# Nanobody design against a Cobetia PfkB family kinase

The target was a PfkB family carbohydrate kinase from Cobetia, and the sequence used may represent a single domain of it. The site combined a largely hydrophobic helical surface, a short strand near the N-terminus and the adjoining loops.

Target sequence: GVLWASPGAAMLRARPPRMQVVSTVCAGDTLLAAMLHGVLCQPDASPEDRKRILRHATALSAEAVTHPGPGNPLATTLKTLQQHTSIETLASADVETAGEPRQ

Starting nanobody (VHH, 120 residues): QVQLQESGGGLVQPGGSLRLSCAASGSDFEDLAMGWYRQAPGKQREQVATIAIGGGTRYADSVKGRFTISRDNAKNTVYLQMNSLKPEDTAVYYCNALLLFDHHYLLESWGQGTQVTVSS

In silico complex, binder last:
């Protein structure tokens, strides 16, 4: 799944449905572009708006792995992926940080 | 853990220029998407400019043609060149970063802000 940590907000975890992977090359850039767009439009997003932003970005990234290059997914495909993408709010004591970089 | 340090703010006359810098430590810039936001007294924080890992840029309509965002990966620094400054550009300018690790972890980080004042 995708974990989103930010200062002053609860950590969120998004879990997309399992996808048939063709290429992972664009998935990270797609996720970041969608997250930047969501944060740009709502810099002071409510907790529910942050869930919606992450759900949308995660669905776009999951769709991106199903083709070899940049895509323009059908609105119905994206809506279905969002519906099957779960969002969980994590408490500080429940945080798992496997792979988190340290300096 | 990513730390962001802004610099380059100050007092400038209308029509003048400033260059803001945001230095990131603790992460490779190639895994960063960064942006500049601003907040004027009594107003909501608004997006100014962003730059994605691939170098794609976006600007608020109010600054297009006057502001330029750029990055220097060797210095882990993102810049905002602000030309033709107007009194309405007066605000605290904040650097924001979004990092993706192992395709699974998003970390959002904000700088402490730098004051820009445009006044005659």
């Amino acid at each position: 799944g995708v974990l989103w940590a930010s200062p002053g907000a609860a950590m969120l975890r998004a879990r997309p449905p399992r996808m048939q992977v063709v290429s992972t090359v664009c998935a990270g850039d797609t996720l970041l572009a969608a997250m930047l767009h969501g944060v740009l439009c709502q810099p002071d997003a409510s907790p529910e708006d942050r869930k919606r932003i992450l759900r949308h970005a995660t669905a776009l990234s999951a769709e991106a792995v199903t083709h070899p290059g940049p895509g323009n997914p059908l609105a119905t495909t994206l809506k279905t992926l969002q519906q099957h993408t779960s969002i969980e709010t994590l408490a500080s004591a429940d945080v798992e940080t496997a792979g988190e970089p340290r300096q | 853990q990513v730390q962001l340090q802004e610099s380059g703010g100050g007092l400038v006359q209308p029509g003048g220029s400033l260059r803001l810098s945001c230095a990131a430590s603790g992460s490779d810039f190639e895994d960063l998407a960064m942006g500049w936001y601003r907040q004027a007294p009594g107003k909501q924080r608004e997006q100014v400019a962003t730059i994605a890992i691939g170098g794609g840029t976006r600007y608020a309509d109010s600054v297009k043609g006057r502001f330029t965002i750029s990055r220097d990966n060797a210095k882990n620094t993102v810049y905002l060149q602000m030309n033709s400054l107007k009194p309405e550009d007066t605000a605290v300018y904040y650097c924001n970063a979004l990092l993706l690790f192992d395709h699974h972890y998003l970390l959002e980080s904000w700088g402490q802000g730098t004051q820009v004042t445009v006044s005659s």

All structures and changes in binding described here were computed, not measured. Numbering runs sequentially along each chain and follows no antibody scheme. Every mutation was in the binder and was made on the running best, which was initially the starting nanobody.

## Contacts with the helix and strand

Computed for A33→Y: weaker binding to the target. In CDR1, the binder's A33 had rested against target L36. With tyrosine there, no reliable binding pose emerged. The much larger ring may not have fitted among the neighboring side chains as they then stood.

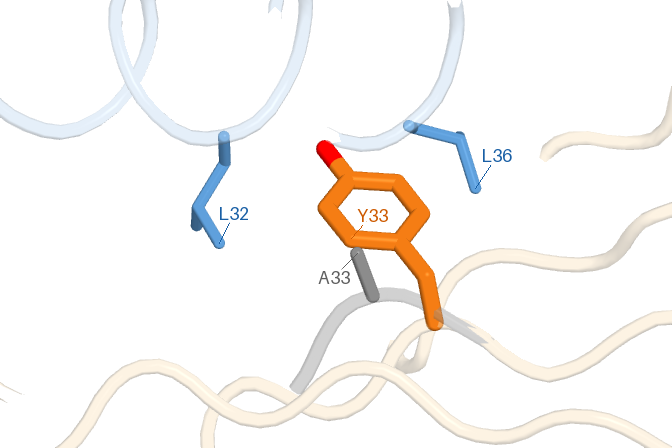
A33→Y near target L32 and L36, with the old side chain in gray, the new one in orange and target residues in blue. The close-ups each come from a single predicted structure, whose polar contacts are dashed; a bond that most other predictions lack is treated as absent in the text.

The short version for A33→T + L98→R + Y105→V: likely worse binding. The binder's A33 had met target L36, while in CDR3 its L98 lay on target M35 and its Y105 on target L3 and A5. The variant could not be placed with confidence. A charged arginine facing a hydrophobic helix was a plausible liability, but the three effects could not be separated.

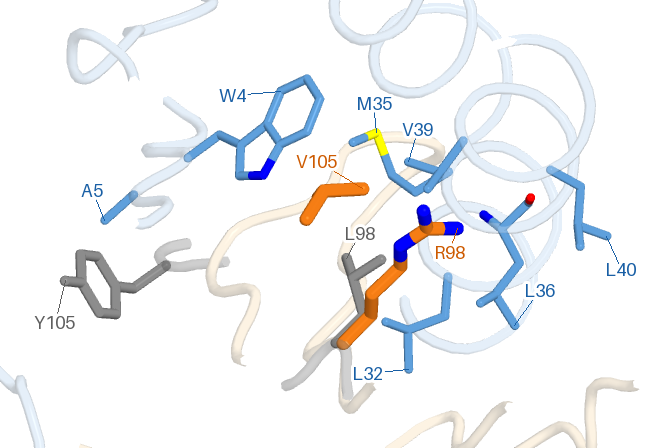
L98→R and Y105→V, overlaid on the earlier pose, with target W4, A5, M35 and L36.

E108→V lowered this binder's predicted affinity. The CDR3 glutamate had formed a salt bridge with target R50, hydrogen-bonded to target W4, packed against target S6 and paired its backbone with target A5. Valine has neither charge nor a polar side chain, which probably explained why no convincing complex was found.

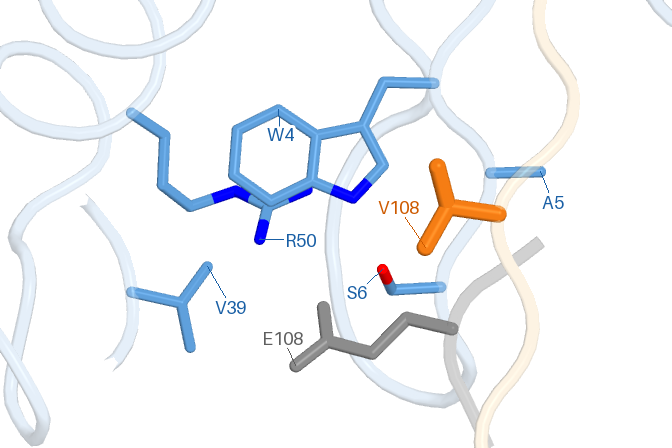
E108→V with target W4, A5, S6 and R50.

L107→F made modelled binding weaker. The binder's L107, also in CDR3, had only grazed target A5, yet the variant had no dependable pose. So light a contact explained little, though the ring may have been an awkward fit between two residues that paired with the target strand.

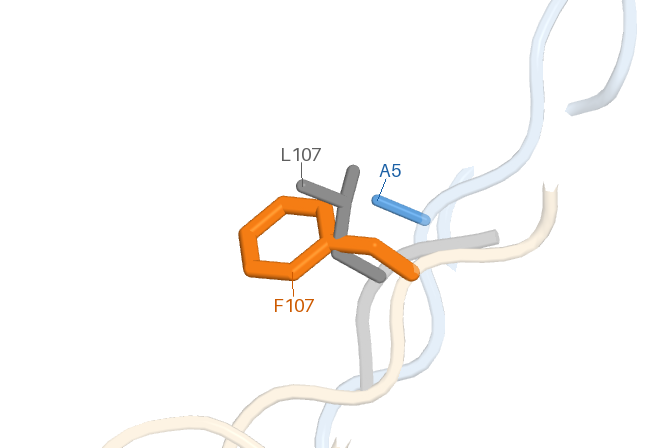
L107→F beside target A5.

With L106→Y, the target was expected to be held more weakly. The binder's L106 had hydrogen-bonded through its backbone to target L3 and A5, and its side chain lay against target W4, L31 and M35. The tyrosine variant found no settled position, perhaps because its hydroxyl or added length suited this nonpolar patch poorly.

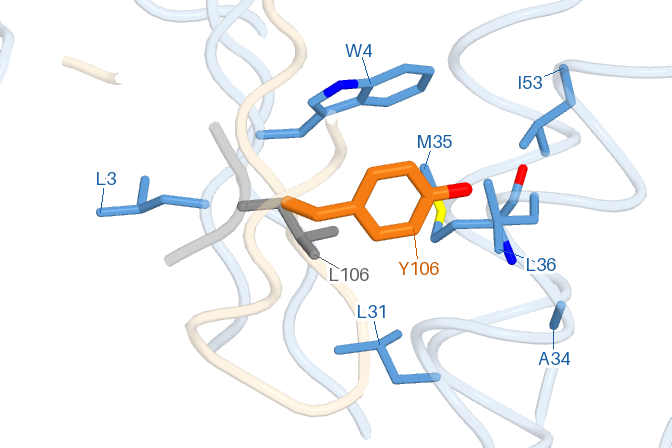
L106→Y, overlaid on the earlier pose, with target L3, W4, L31 and M35.

Predicted affinity for the T50→A + Y105→V + L107→F variant went down. In CDR2, the binder's T50 had leaned on target L40, while its Y105 covered target L3 and A5 and its L107 brushed A5. The modelling gave no trustworthy arrangement. L107→F had already been unfavorable alone, so the result said little about the other two mutations.

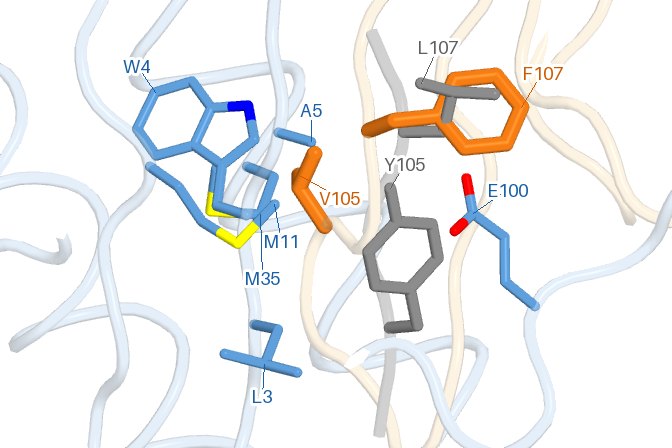
Y105→V and L107→F, overlaid on the earlier pose, with target L3, A5 and M11.

## The helical face and its margins

Computed for R58→L: a looser hold on the target. The binder's R58, in CDR2, had made only glancing contact with target H37, and the leucine variant's placement was uncertain. The contacts did not account for the loss.

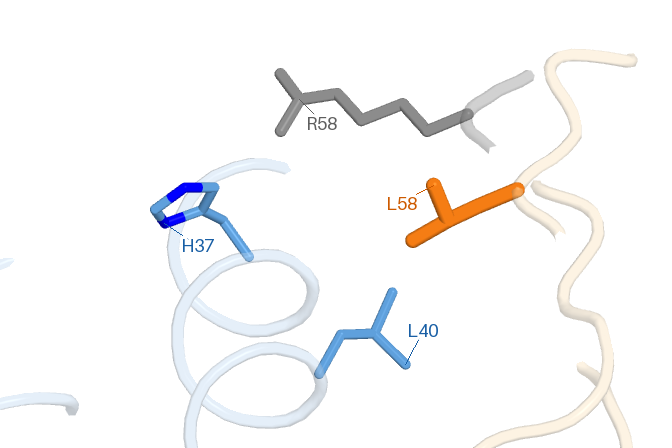
R58→L near target H37 and L40.

For L100→P, the short version was that binding likely worsened. The CDR3 leucine had nestled against target G28, L31 and L32, where glycine's lack of a side chain leaves room on the helix. Proline yielded no credible pose. It probably could not reach as far into this spot, and it may also have bent the loop.

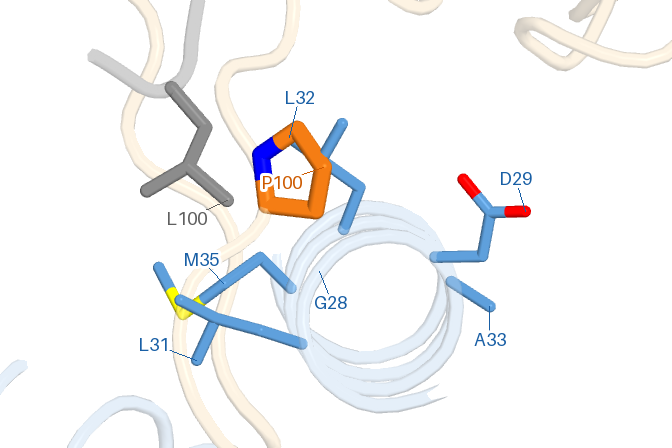
L100→P, overlaid on the earlier pose, with target G28, L31 and L32.

A33→Y + L98→Y + L106→F raised the predicted affinity greatly, and this design became the running best. The binder shifted on the target. Its Y33 reached target L40 as well as L36, and its Y98 lay on target L36 and V39, where leucine had touched M35. Its F106 kept the backbone bonds to target L3 and A5 and the packing on W4 and M35, while exchanging target L31 for L32 and L36. The binder's T50 lost its packing against target L40.

All three rings thus converged on target L36, and their broad faces plausibly covered the helix better. No single mutation could take the credit. Since A33→Y had been unfavorable alone, that tyrosine apparently depended on one or both of its partners, or on the shifted pose.

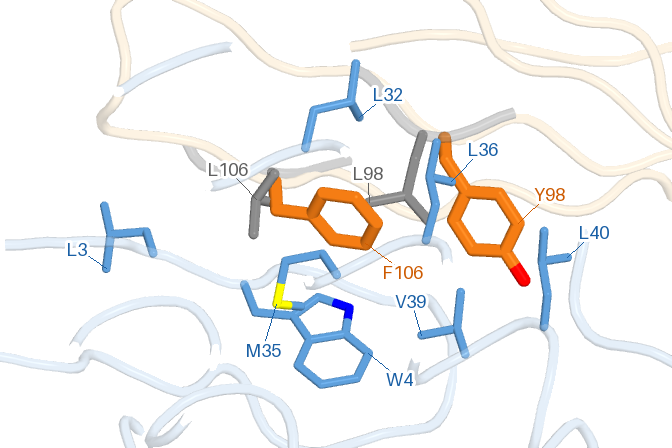
L106→F and L98→Y with target W4, L32, M35, L36 and V39.

L100→T made predicted binding much weaker. The binder's leucine had still been seated on target G28, L31 and L32, and the threonine variant had no well-defined pose. Like proline, threonine is shorter than leucine, again suggesting that this spot needed a nonpolar side chain with enough reach.

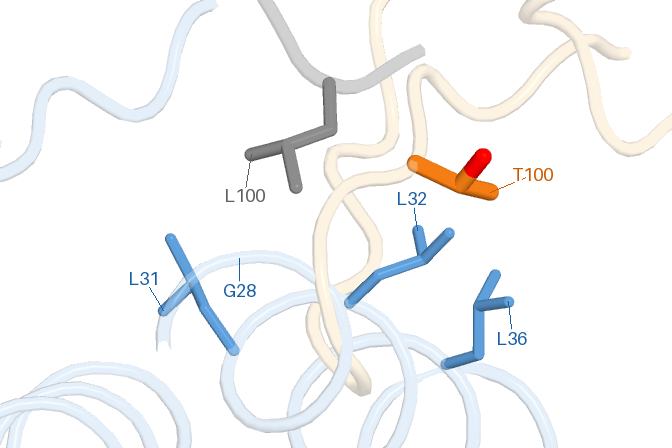
L100→T, overlaid on the earlier pose, with target G28, L31 and L32.

## CDR3 and its surroundings

With L107→D, the target was expected to be held far more weakly. In the running best, the binder's L107 packed against target A5, but the aspartate variant could not be positioned reliably. A carboxylate is a poor partner for an alanine methyl group, and it may also have unsettled the pairing with the target strand.

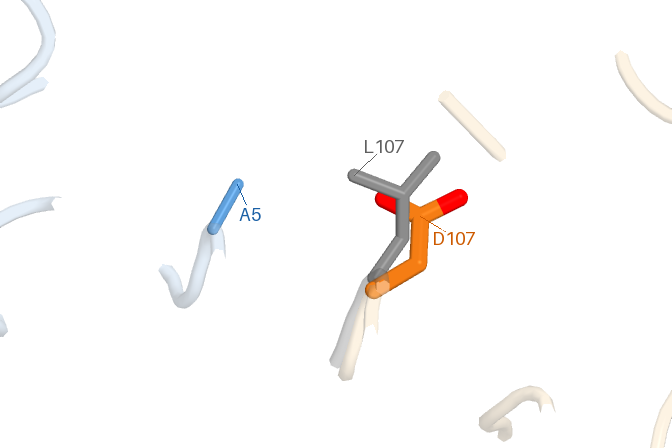
L107→D, overlaid on the earlier pose, beside target A5.

Predicted affinity for the T50→S + F106→K + S109→D variant fell sharply. The binder's T50 and its CDR3 residue S109 had only skimmed target L40 and P7, respectively, whereas its F106 sat among target W4, L32, M35 and L36. No convincing complex emerged. Replacing that ring with a charged lysine was the likeliest cause, although the mutation was never tested alone.

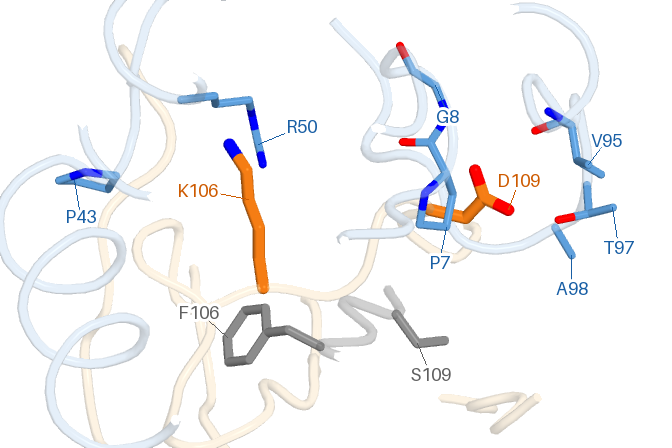
F106→K and S109→D, overlaid on the earlier pose, with target P7, G8, P43 and R50.

Computed for Y98→H: much weaker binding to the target. The binder's tyrosine had covered target L36 and V39, and histidine left the pose uncertain. Its smaller, more polar ring was probably a poorer match for these aliphatic side chains, so aromatic character alone did not seem sufficient.

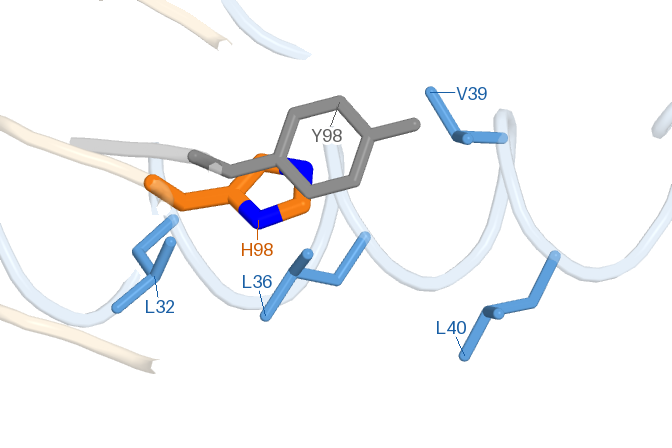
Y98→H with target L32, L36, V39 and L40.

The short version for F101→Q: likely better binding, and it was carried into the running best. The CDR3 phenylalanine had touched target P101 in the starting design but by now had no consistent contact, and glutamine had none either. Elsewhere, the binder's E108 regained a hydrogen bond to target W4. The benefit was presumably indirect, perhaps because a polar residue suited an exposed part of the loop.

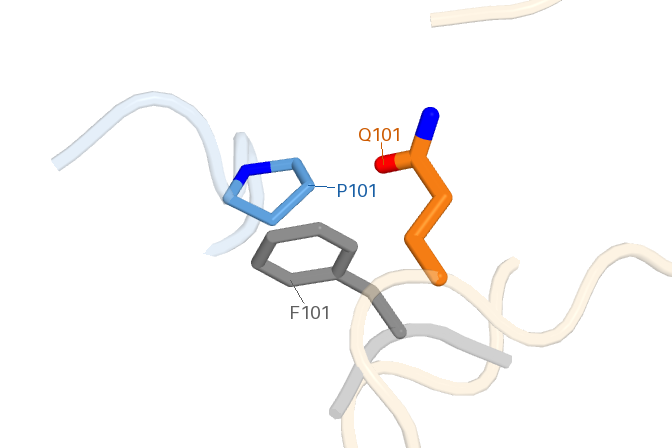
F101→Q near target P101.

Y33→V lowered this binder's predicted affinity steeply. The CDR1 tyrosine had spanned target L36 and L40, and no reliable pose was found with valine. Though hydrophobic, valine was probably too short to bridge both leucines. The ring that had been unfavorable in the starting design now appeared important.

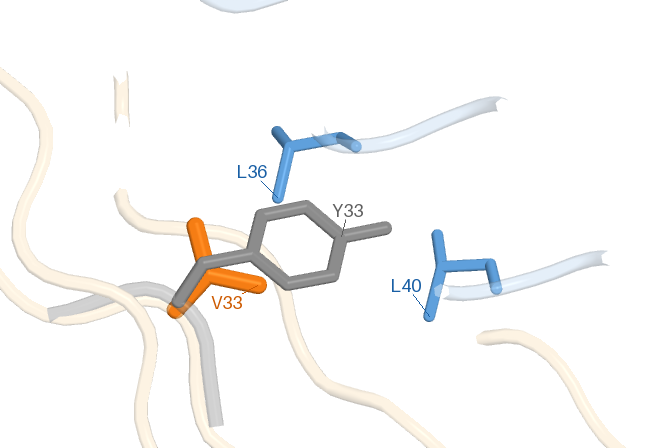
Y33→V, overlaid on the earlier pose, with target L36 and L40.

L100→I + F106→I + S109→G made modelled binding far weaker. The binder's L100 had lain on target L31 and L32, its F106 on target W4, M35 and L36, and its S109 just within reach of target P7. The variant could not be placed with confidence. Both isoleucines kept the hydrophobic character, so shape may have mattered, but a loop loosened by glycine was also possible.

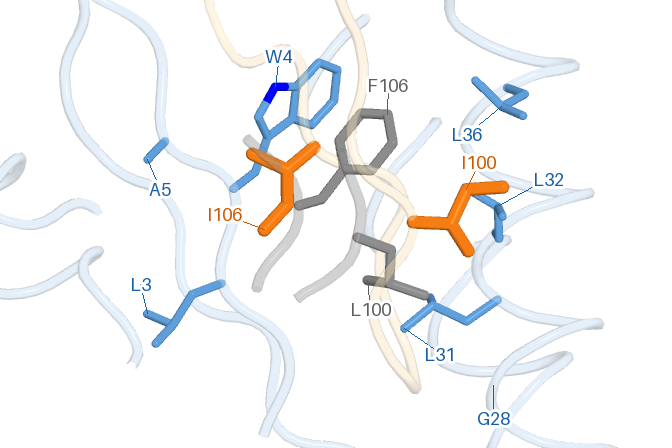
F106→I and L100→I, overlaid on the earlier pose, with target W4, L31, L32 and L36.

With E108→V, now made on this running best, the target was expected to be held much more weakly. The binder's glutamate had hydrogen-bonded to target W4 and S6, paired its backbone with target A5 and kept its salt bridge to target R50. Valine again gave no dependable pose. The same direction in two backgrounds supported a need for these polar interactions.

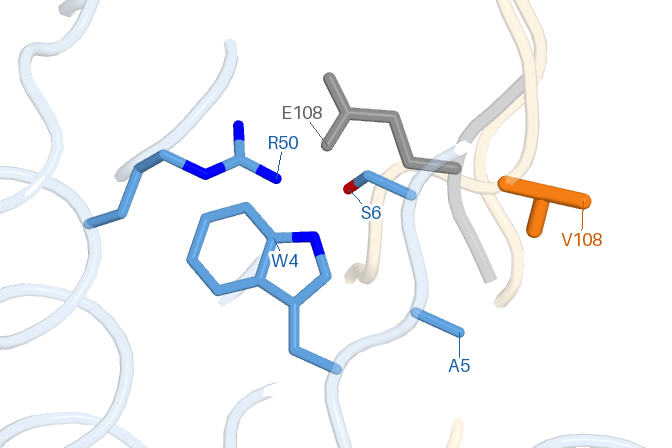
E108→V with target W4, A5, S6 and R50.

Predicted affinity for the D102→G variant dropped substantially. The CDR3 aspartate had no lasting contact with the target, yet the glycine variant found no settled position. The contacts offered no explanation, although glycine may have made the loop too flexible to hold its shape.

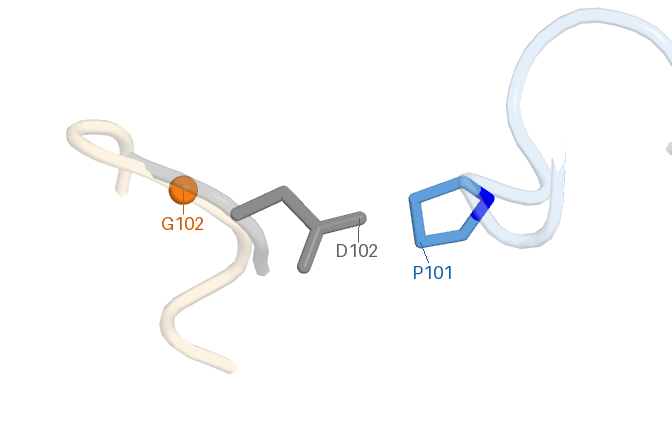
D102→G, overlaid on the earlier pose, near target P101.

Computed for L107→I: tighter binding to the target, making this design the running best. Isoleucine only brushed target A5, as leucine had just before. The gains lay nearby, where the binder's Y105 now packed against target A5 and its framework residue W110 against target P7. Isoleucine favors extended backbones and may have steadied this stretch without the bulk of phenylalanine or the charge of aspartate.

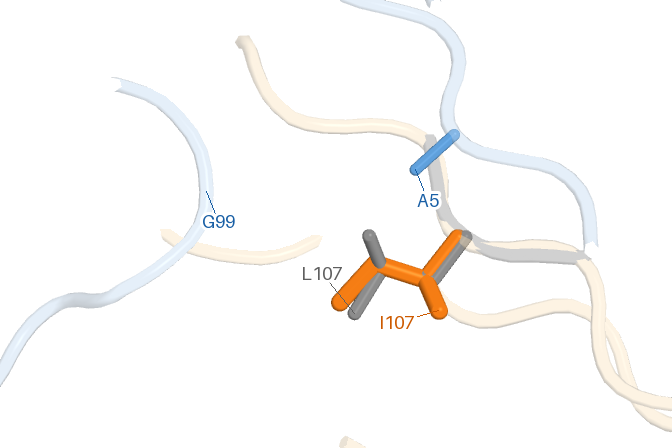
L107→I with target A5 and G99.

## The resulting interface

The best design overall carried A33→Y + L98→Y + F101→Q + L106→F + L107→I. It was predicted to bind far better than the starting nanobody, with moderate confidence in the modelled interface.

Final sequence: QVQLQESGGGLVQPGGSLRLSCAASGSDFEDLYMGWYRQAPGKQREQVATIAIGGGTRYADSVKGRFTISRDNAKNTVYLQMNSLKPEDTAVYYCNAYLLQDHHYFIESWGQGTQVTVSS

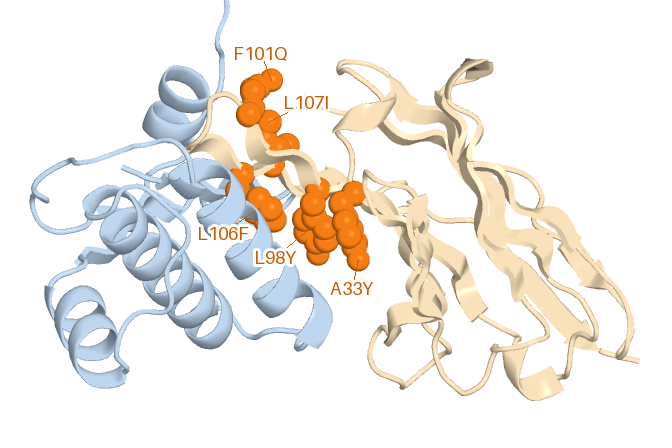
The whole final complex, with the target in pale blue, the binder in pale orange and side chains that differ from the start as orange spheres.

## What the target favors

On the helix, the predictions favored broad nonpolar coverage. The binder's Y33, Y98 and F106, introduced as a set, surrounded target L36 and extended to target W4, M35, V39 and L40. Leucine was preferred at binder position 100, against target G28, L31 and L32.

Along the target strand, they favored backbone pairing of the binder's H104, F106 and E108 with target L3 and A5, with glutamate at 108 to engage target W4 and R50. The binder's Y105 covered target L3, A5 and M11, while its framework residues Y37 and W110 rested on target P43 and P7. Positions with little or no contact also mattered, and there the predictions favored Q101, D102 and I107 in the binder, as well as R58 in the starting design.

In the binder, the predictions argued against smaller or more polar replacements for Y33, Y98 and L100, and against valine at 108, glycine at 102, and phenylalanine or aspartate at 107. Designs that put a charge at 98 or 106 also fared worse, though always alongside other mutations. Lone tyrosines at 33 or 106 were disfavored in the starting design, so aromatic bulk appeared to help only in a combination that fitted the helix.